Nanobody designs against a plasmid stabilization system protein

An arginine on one of the target's strands stood out in this site, held by several residues of the starting nanobody's CDR3 loop. The target was a plasmid stabilization system protein from Verrucomicrobiota, and the binder was a 124-residue VHH. All structures and changes in binding came from computed predictions, and none was measured.

Target sequence: MKRPAIFHPEAEEEFLAAVAYYAERSPSAAERFDAEIRRLVAQIETMPRRHGPWRHGTRRARARRFPFIVIFVERPTALRIMAVAHIKQHPDYWQERLA

Starting nanobody: EVQLVESGGGLVQPGGSLRLSCAASGRILSNGVLGWYRQAPGKGRELVAGISVFMGSTGYADSVKGRFTISRDNAKNTLYLQMNSLRPEDTAVYYCAFIVDVDFSDPDSLIIYWGQGTLVTVSS

This is the structural model for those sequences.
């Protein structure tokens, strides 16, 4: 049975901030970024275990054409989206969202 | 707090259609999911369809894909489940639910708010 993806509030903020960043530079890039993250979240909901392991028991899904990863963890009734992270950020910057 | 009130259940013949509604009141947090669960006699509750509040993305159980459509009217705080091509196995009490994760640091912090349920019977 498919489980819903639920965003950590800071991951929501990260997604919205990235969309705004691209919108300031290119509205079409913002549209493509938004669509790509939504595609990844759909894949996470459908086949979470196809995405490789990441730090602290999480998994990561890599965005195509954008320098972002979606970090998530599997729970019995939901998939928690922990971060929409730029690849140049420190790999553990989001760690406190788990602890 | 969240209150959920379902309506639209009833008796319908196989192949028929019904539209369920769920009026939601109270604070619907953006990090939550609105969904429809069902419970057939002698069985546990199962998630039928869900819609993410933040992303607006939808998901369906395999048994209902292509036949059921979940949608939401944000202005009215109302969740819908359009059920087409109904089968006897769809007979169940259908529950509206709001699923929210109140503390991501706690692996067991998921809270589910439930409606009272509405009965759908599919029988010739």
């Amino acid at each position: 049975m498919k489980r819903p993806a639920i965003f950590h509030p800071e991951a929501e903020e990260e997604f919205l901030a990235a969309v705004a960043y691209y919108a300031e530079r290119s509205p079409s890039a913002a549209e493509r970024f938004d669509a790509e993250i939504r595609r990844l979240v759909a894949q996470i909901e459908t086949m979470p275990r196809r995405h490789g392991p990441w730090r602290h028991g999480t998994r990561r899904a890599r965005a195509r054409r954008f320098p972002f990863i979606v970090i998530f963890v599997e729970r019995p009734t939901a998939l928690r989206i922990m971060a929409v992270a730029h690849i140049k950020q420190h790999p553990d910057y989001w760690q406190e969202r788990l602890a | 707090e969240v209150q959920l009130v379902e309506s639209g259940g009833g008796l319908v013949q196989p192949g028929g259609s019904l539209r369920l509604s769920c009026a939601a009141s109270g604070r619907i947090l953006s990090n939550g999911v609105l969904g429809w669960y069902r419970q057939a006699p002698g069985k546990g509750r199962e998630l039928v369809a869900g819609i993410s509040v933040f992303m607006g993305s939808t998901g369906y159980a395999d048994s209902v894909k292509g036949r059921f459509t979940i949608s939401r009217d944000n202005a009215k705080n109302t969740l819908y489940l359009q059920m087409n091509s109904l089968r006897p196995e769809d007979t169940a009490v259908y529950y509206c639910a709001f699923i929210v994760d109140v503390d991501f640091s706690d692996p067991d912090s998921l809270i589910i708010y439930w409606g009272q349920g509405t009965l759908v019977t599919v029988s010739s």

Numbering ran sequentially along each chain and followed no antibody scheme, making that arginine target Arg80. Each swap was made in the binder, on the best design so far, called the current lead.

1. Asp101Leu replaced a CDR3 aspartate that formed a salt bridge with target Arg80. The variant behaved as a compromised binder in the prediction, and no reliable pose emerged. Leucine has a similar shape but no charge, so losing the ion pair was the likely cost.

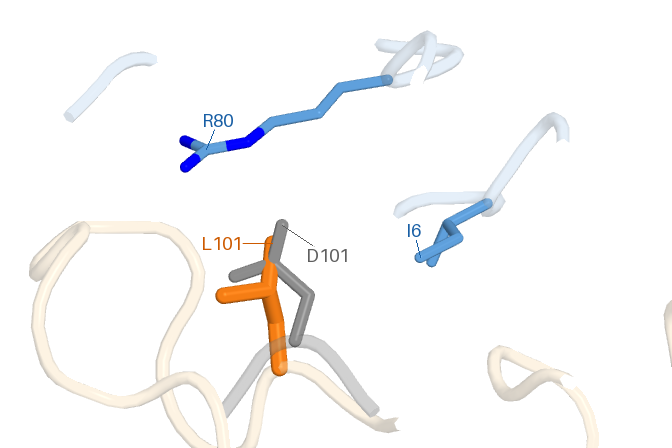
Asp101Leu is shown with the old side chain in gray, the new one in orange, and target Ile6 and Arg80 in blue. Here and below, any dashes link polar atoms that lie close in one sampled model; only those that persist from model to model count as bonds in the text.

2. Asp103Ala trimmed a CDR3 aspartate that only grazed target Arg80. As a result of the swap, predicted affinity held, and the starting design remained the current lead. The variant's placement was uncertain, but the tie suggested that this carboxylate contributed little.

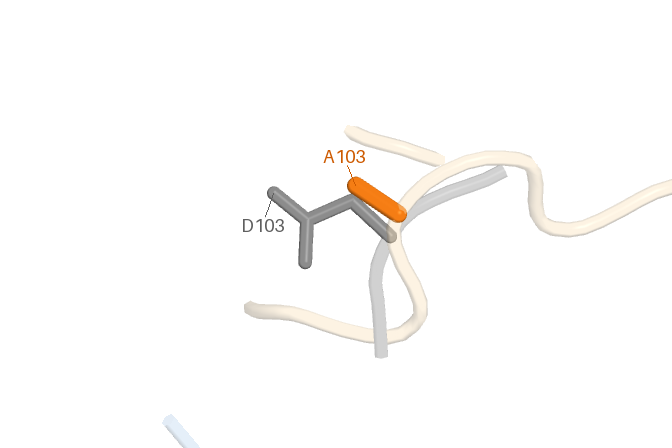
Asp103Ala is shown with no target residue near enough to draw.

3. Ser105Phe put an aromatic ring where a small CDR3 serine rested against Ala99, the target's last residue. With this swap, modelled binding went down. The complex could not be placed with confidence, though the ring may have been too bulky to fit beside the target's tail.

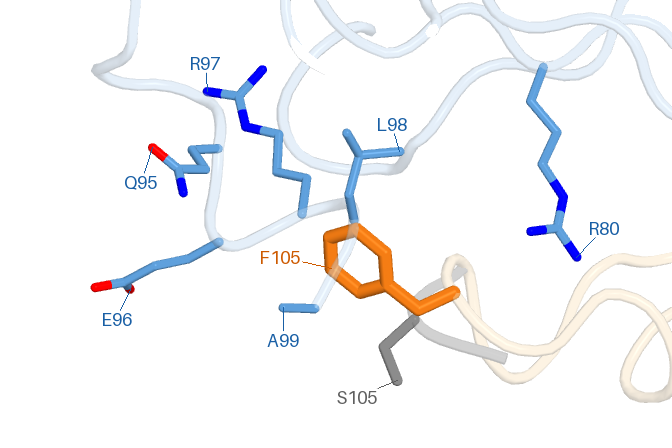
Ser105Phe is laid onto the earlier design's pose, beside target Arg80 and Gln95 through Ala99.

4. Asp101Glu lengthened the binder's salt-bridge partner for target Arg80 by one methylene. In silico, affinity declined relative to the current lead, and the binding geometry was unresolved. Since the charge was retained, the position seemed to depend on aspartate's particular reach as well.

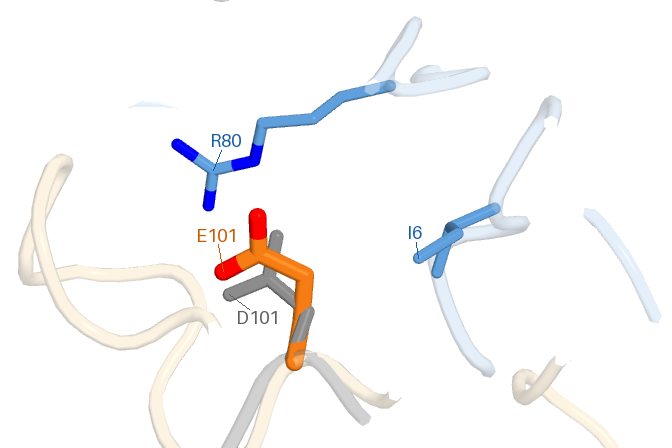
Asp101Glu appears with target Ile6 and Arg80.

5. Ser105Met exchanged the serine against target Ala99 for a long, flexible side chain. The result was predicted to be a looser binder than the current lead. It gave no trustworthy pose, but losses with both methionine and phenylalanine pointed to size as the shared problem.

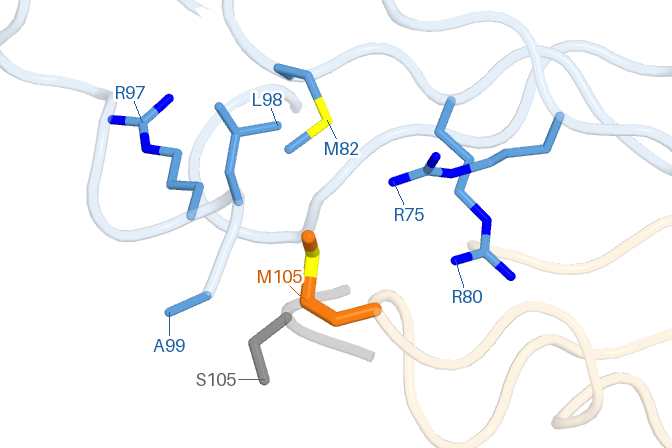
Ser105Met appears with target Arg75, Arg80, Met82 and Arg97 through Ala99.

6. Asp101Gly removed the CDR3 side chain that paired with target Arg80. The change hurt predicted binding and left the contacts uncertain. Glycine could not form the salt bridge and may also have loosened the loop. Together with the leucine and glutamate results, this argued for a short acid here.

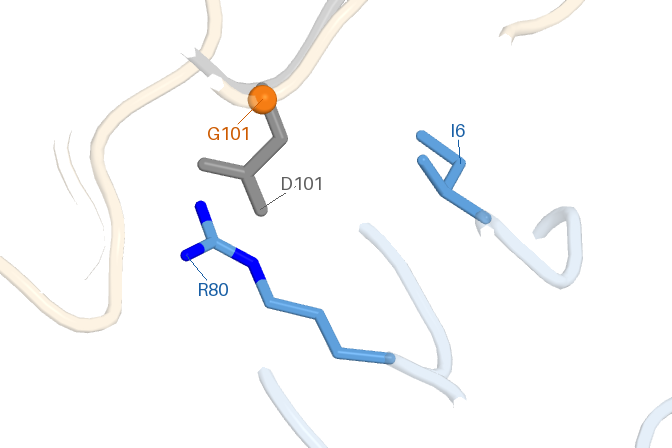
Asp101Gly is drawn beside target Ile6 and Arg80.

7. Phe54Ala removed a CDR2 ring that lay against target Phe7 on a strand and Glu12, Phe15 and Leu16 on a helix. The variant was modelled as a poorer binder, with no dependable pose. A methyl group was probably too short to reach that surface.

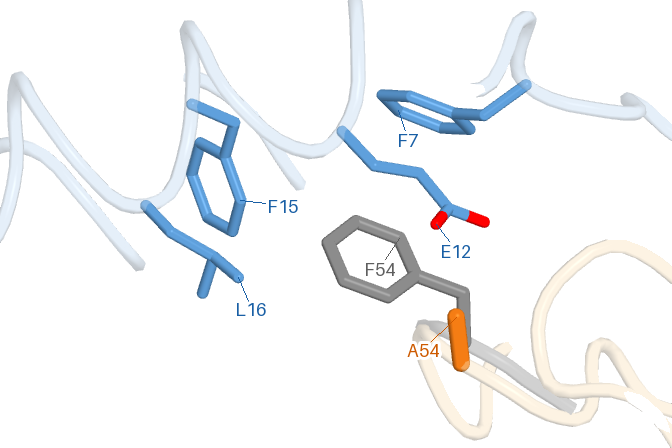
Phe54Ala is overlaid on the earlier design's pose, with target Phe7, Glu12, Phe15 and Leu16.

8. Val33Thr put a hydroxyl in place of a methyl on a CDR1 residue nestled against target Pro4 and Ile6. As a result, computed affinity decreased. The new contacts could not be assigned, but with size nearly unchanged, the likely penalty was a polar group giving up water to face nonpolar neighbours.

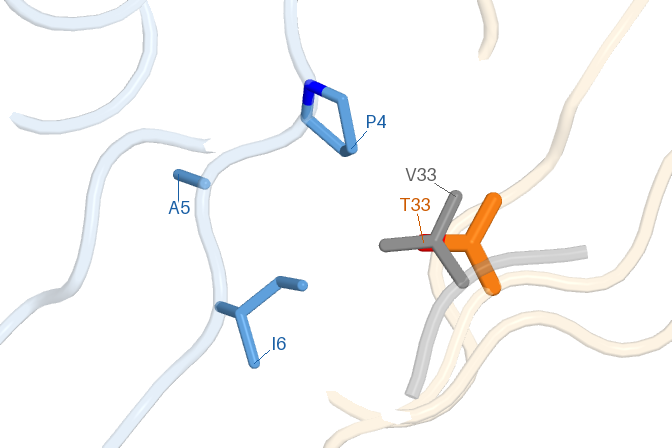
Val33Thr is shown with target Pro4, Ala5 and Ile6.

9. Asp106Asn neutralized a CDR3 residue that made a backbone hydrogen bond to target Arg80. Predicted binding stayed put, and the swap was not carried forward. The bond persisted, and binder Leu110 gained a contact with target Ala78. A bond made through the backbone plausibly had little need of the side chain's charge.

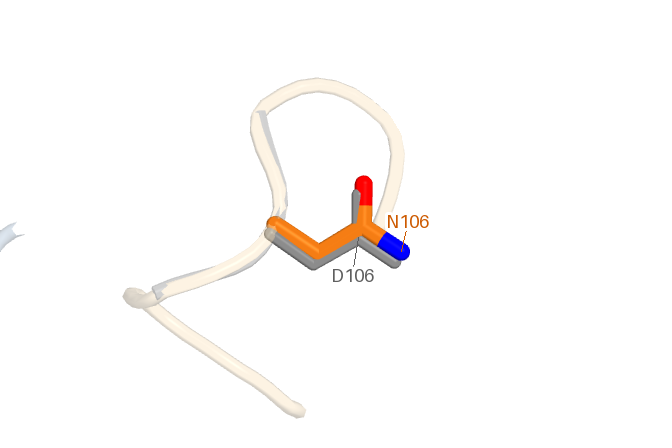
Asp106Asn appears with no target residue close enough to include.

10. Phe104Trp enlarged a CDR3 ring that sat among target Ile6, Phe7, His8, Arg80 and Met82, at a residue whose backbone also hydrogen-bonded to Arg80. In silico, affinity was on par with the current lead, which kept its phenylalanine. A larger aromatic seemed tolerable, although the pose was too uncertain to show how it fitted.

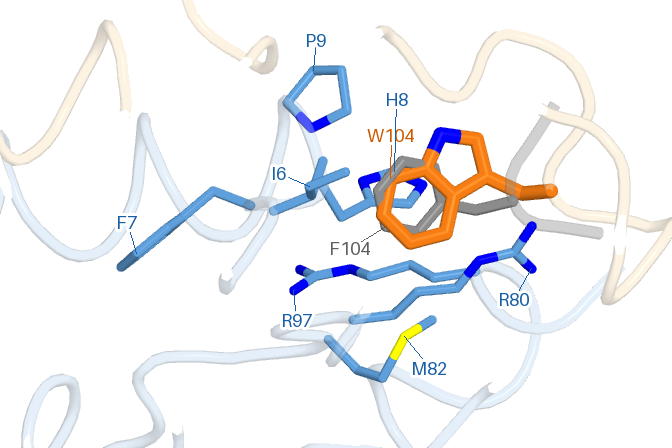
Phe104Trp is drawn among target Ile6 through Pro9, Arg80, Met82 and Arg97.

11. Phe54Ile placed a branched aliphatic side chain where the CDR2 ring met target Phe7, Glu12, Phe15 and Leu16. This design was expected to bind more loosely than the current lead, and its placement was unreliable. Hydrophobicity alone seemed insufficient, perhaps because isoleucine branches near the backbone and reaches less far.

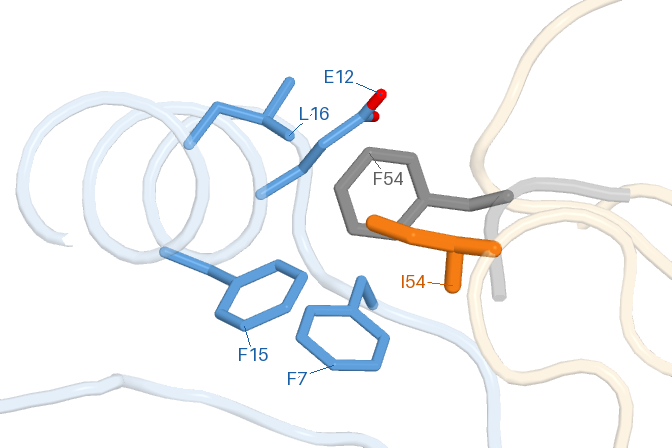
Phe54Ile appears beside target Phe7, Glu12, Phe15 and Leu16.

12. Leu110Lys brought a positive charge to a CDR3 position that leaned on Thr77 in a target loop. The change hurt modelled binding, and no clear pose resulted. Lysine may have packed less well than leucine, or been unwelcome near a strand region already carrying target Arg75 and Arg80.

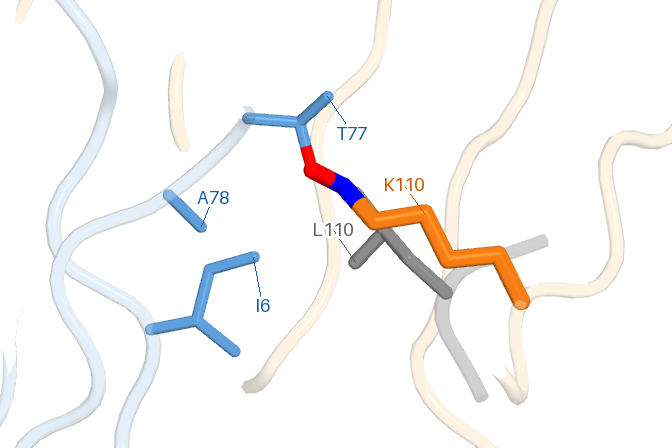
Leu110Lys is shown with target Ile6, Thr77 and Ala78.

13. Asp103Tyr put a large aromatic at the CDR3 position that had brushed target Arg80. The variant behaved as the current lead's equal in the prediction and was not kept. Tyrosine made no consistent contact with the target. As with alanine, the tie suggested a position outside the working interface.

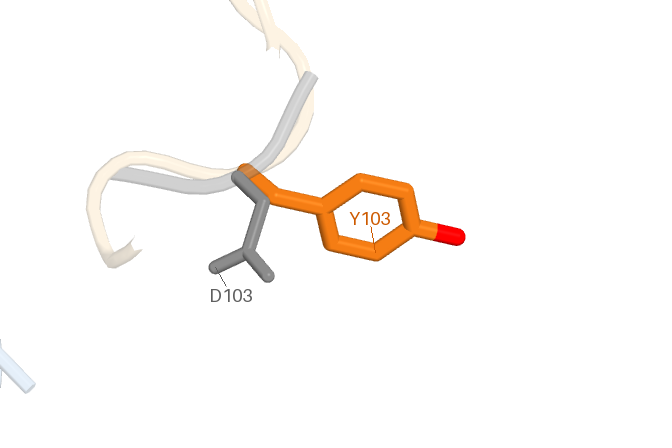
Asp103Tyr is shown without target residues, none being close enough to draw.

14. Ser105Gly removed the CDR3 side chain at the contact with target Ala99. As a result, predicted affinity increased, and this design became the current lead. Gly105 only skimmed target Arg97, Leu98 and Ala99, so added packing did not explain the gain. Glycine may have eased crowding or allowed a more favorable backbone turn, consistent with the losses from larger residues.

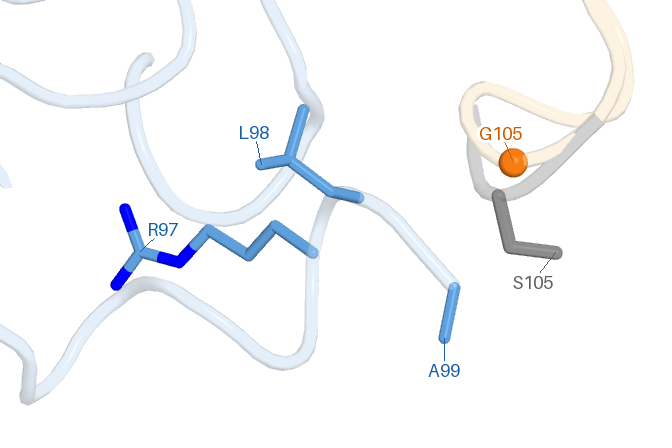
Ser105Gly appears beside target Arg97, Leu98 and Ala99.

15. Ser57Trp, made on the Gly105 design, replaced a CDR2 serine that had no stable contact with the target. Modelled binding went up by a large margin, and the variant became the current lead. Trp57 packed against target Phe7 and the helix residues Phe15, Ile37, Arg38 and Val41. Covering this largely hydrophobic patch with a broad indole ring probably drove the gain. Elsewhere, binder Val33 and Ile99 picked up contacts with target Ile6, as did framework Leu47 with target Arg3. Binder Asn31 lost its backbone hydrogen bond to target Glu12, and binder Phe54 gave up target Phe7 and Phe15.

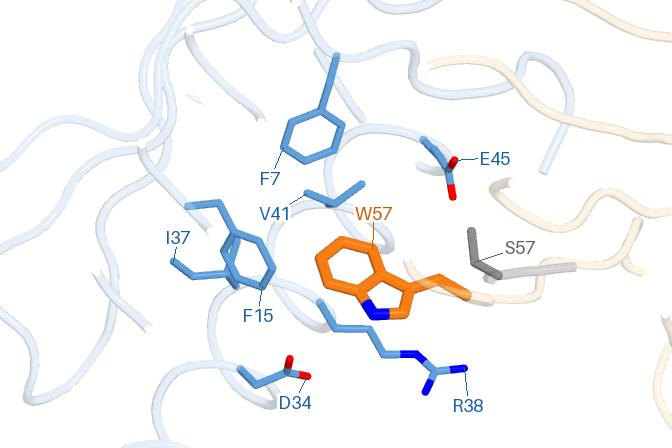
Ser57Trp is drawn with target Phe7, Phe15, Asp34, Ile37, Arg38, Val41 and Glu45.

16. Ser30Asn changed a CDR1 serine that hydrogen-bonded to target Glu12. In silico, affinity declined relative to the current lead, so serine stayed. Asn30 made only glancing contact with Glu12, and the hydrogen bond was gone. The longer amide probably could not place its donor where the hydroxyl had been.

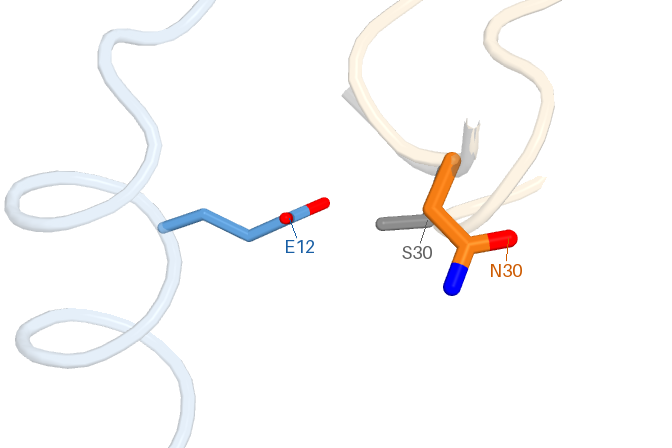
Ser30Asn is shown next to target Glu12.

17. Phe54Lys replaced the CDR2 ring, which by then touched only target Glu12 and Leu16. The resulting design was predicted to bind more tightly than the current lead and took its place. Lys54 packed against the same residues. Its long chain plausibly supplied reach that alanine and isoleucine lacked, and its charge may have suited Glu12, although no salt bridge was seen. Those earlier swaps were made before Trp57 covered target Phe7 and Phe15, so lysine's benefit may have depended on the tryptophan.

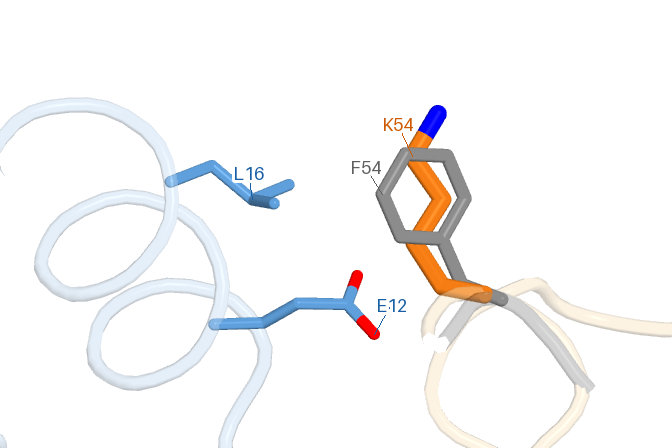
Phe54Lys appears with target Glu12 and Leu16.

The best design overall was Phe54Lys/Ser57Trp/Ser105Gly. It was predicted to bind far better than the starting nanobody, and its interface was modelled with confidence.

Final nanobody: EVQLVESGGGLVQPGGSLRLSCAASGRILSNGVLGWYRQAPGKGRELVAGISVKMGWTGYADSVKGRFTISRDNAKNTLYLQMNSLRPEDTAVYYCAFIVDVDFGDPDSLIIYWGQGTLVTVSS

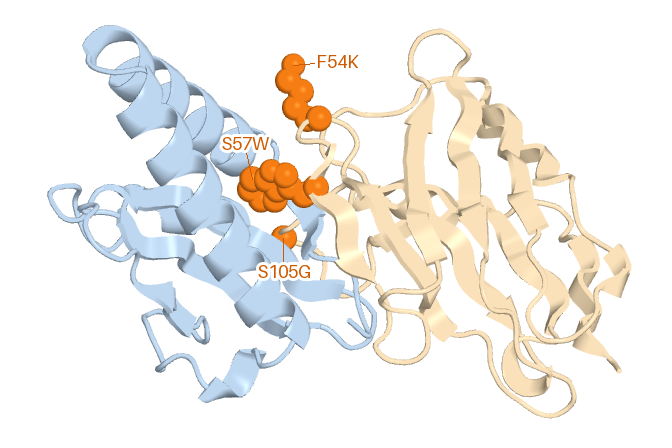
The whole final complex is shown with the target in pale blue, the binder in pale orange, and the Phe54Lys/Ser57Trp/Ser105Gly changes as orange spheres.

The predictions favored, above all, a large aromatic at binder position 57, where tryptophan covered the patch formed by target Phe7, Phe15, Ile37, Arg38 and Val41, with binder Met55 sharing the two phenylalanines. With that patch occupied, they favored a long, positively charged side chain at position 54, facing target Glu12 and Leu16. In CDR1, they preferred a small hydroxyl at 30 for target Glu12 and nonpolar valine at 33 for target Pro4 and Ile6.

Around target Arg80, the favored CDR3 kept the Asp101 salt bridge and hydrogen bonds from Ser109 and the backbones of residues 104 and 106. It also had an aromatic at 104, glycine at 105 beside the target's tail, and leucine at 110 against target Thr77 and Ala78. The swaps tried at 103 and 106 made little predicted difference. The changes to avoid, by these predictions, were altering the length or charge of Asp101, adding bulk at 105, putting a short or beta-branched residue at 54, and introducing asparagine at 30, a hydroxyl at 33 or a positive charge at 110.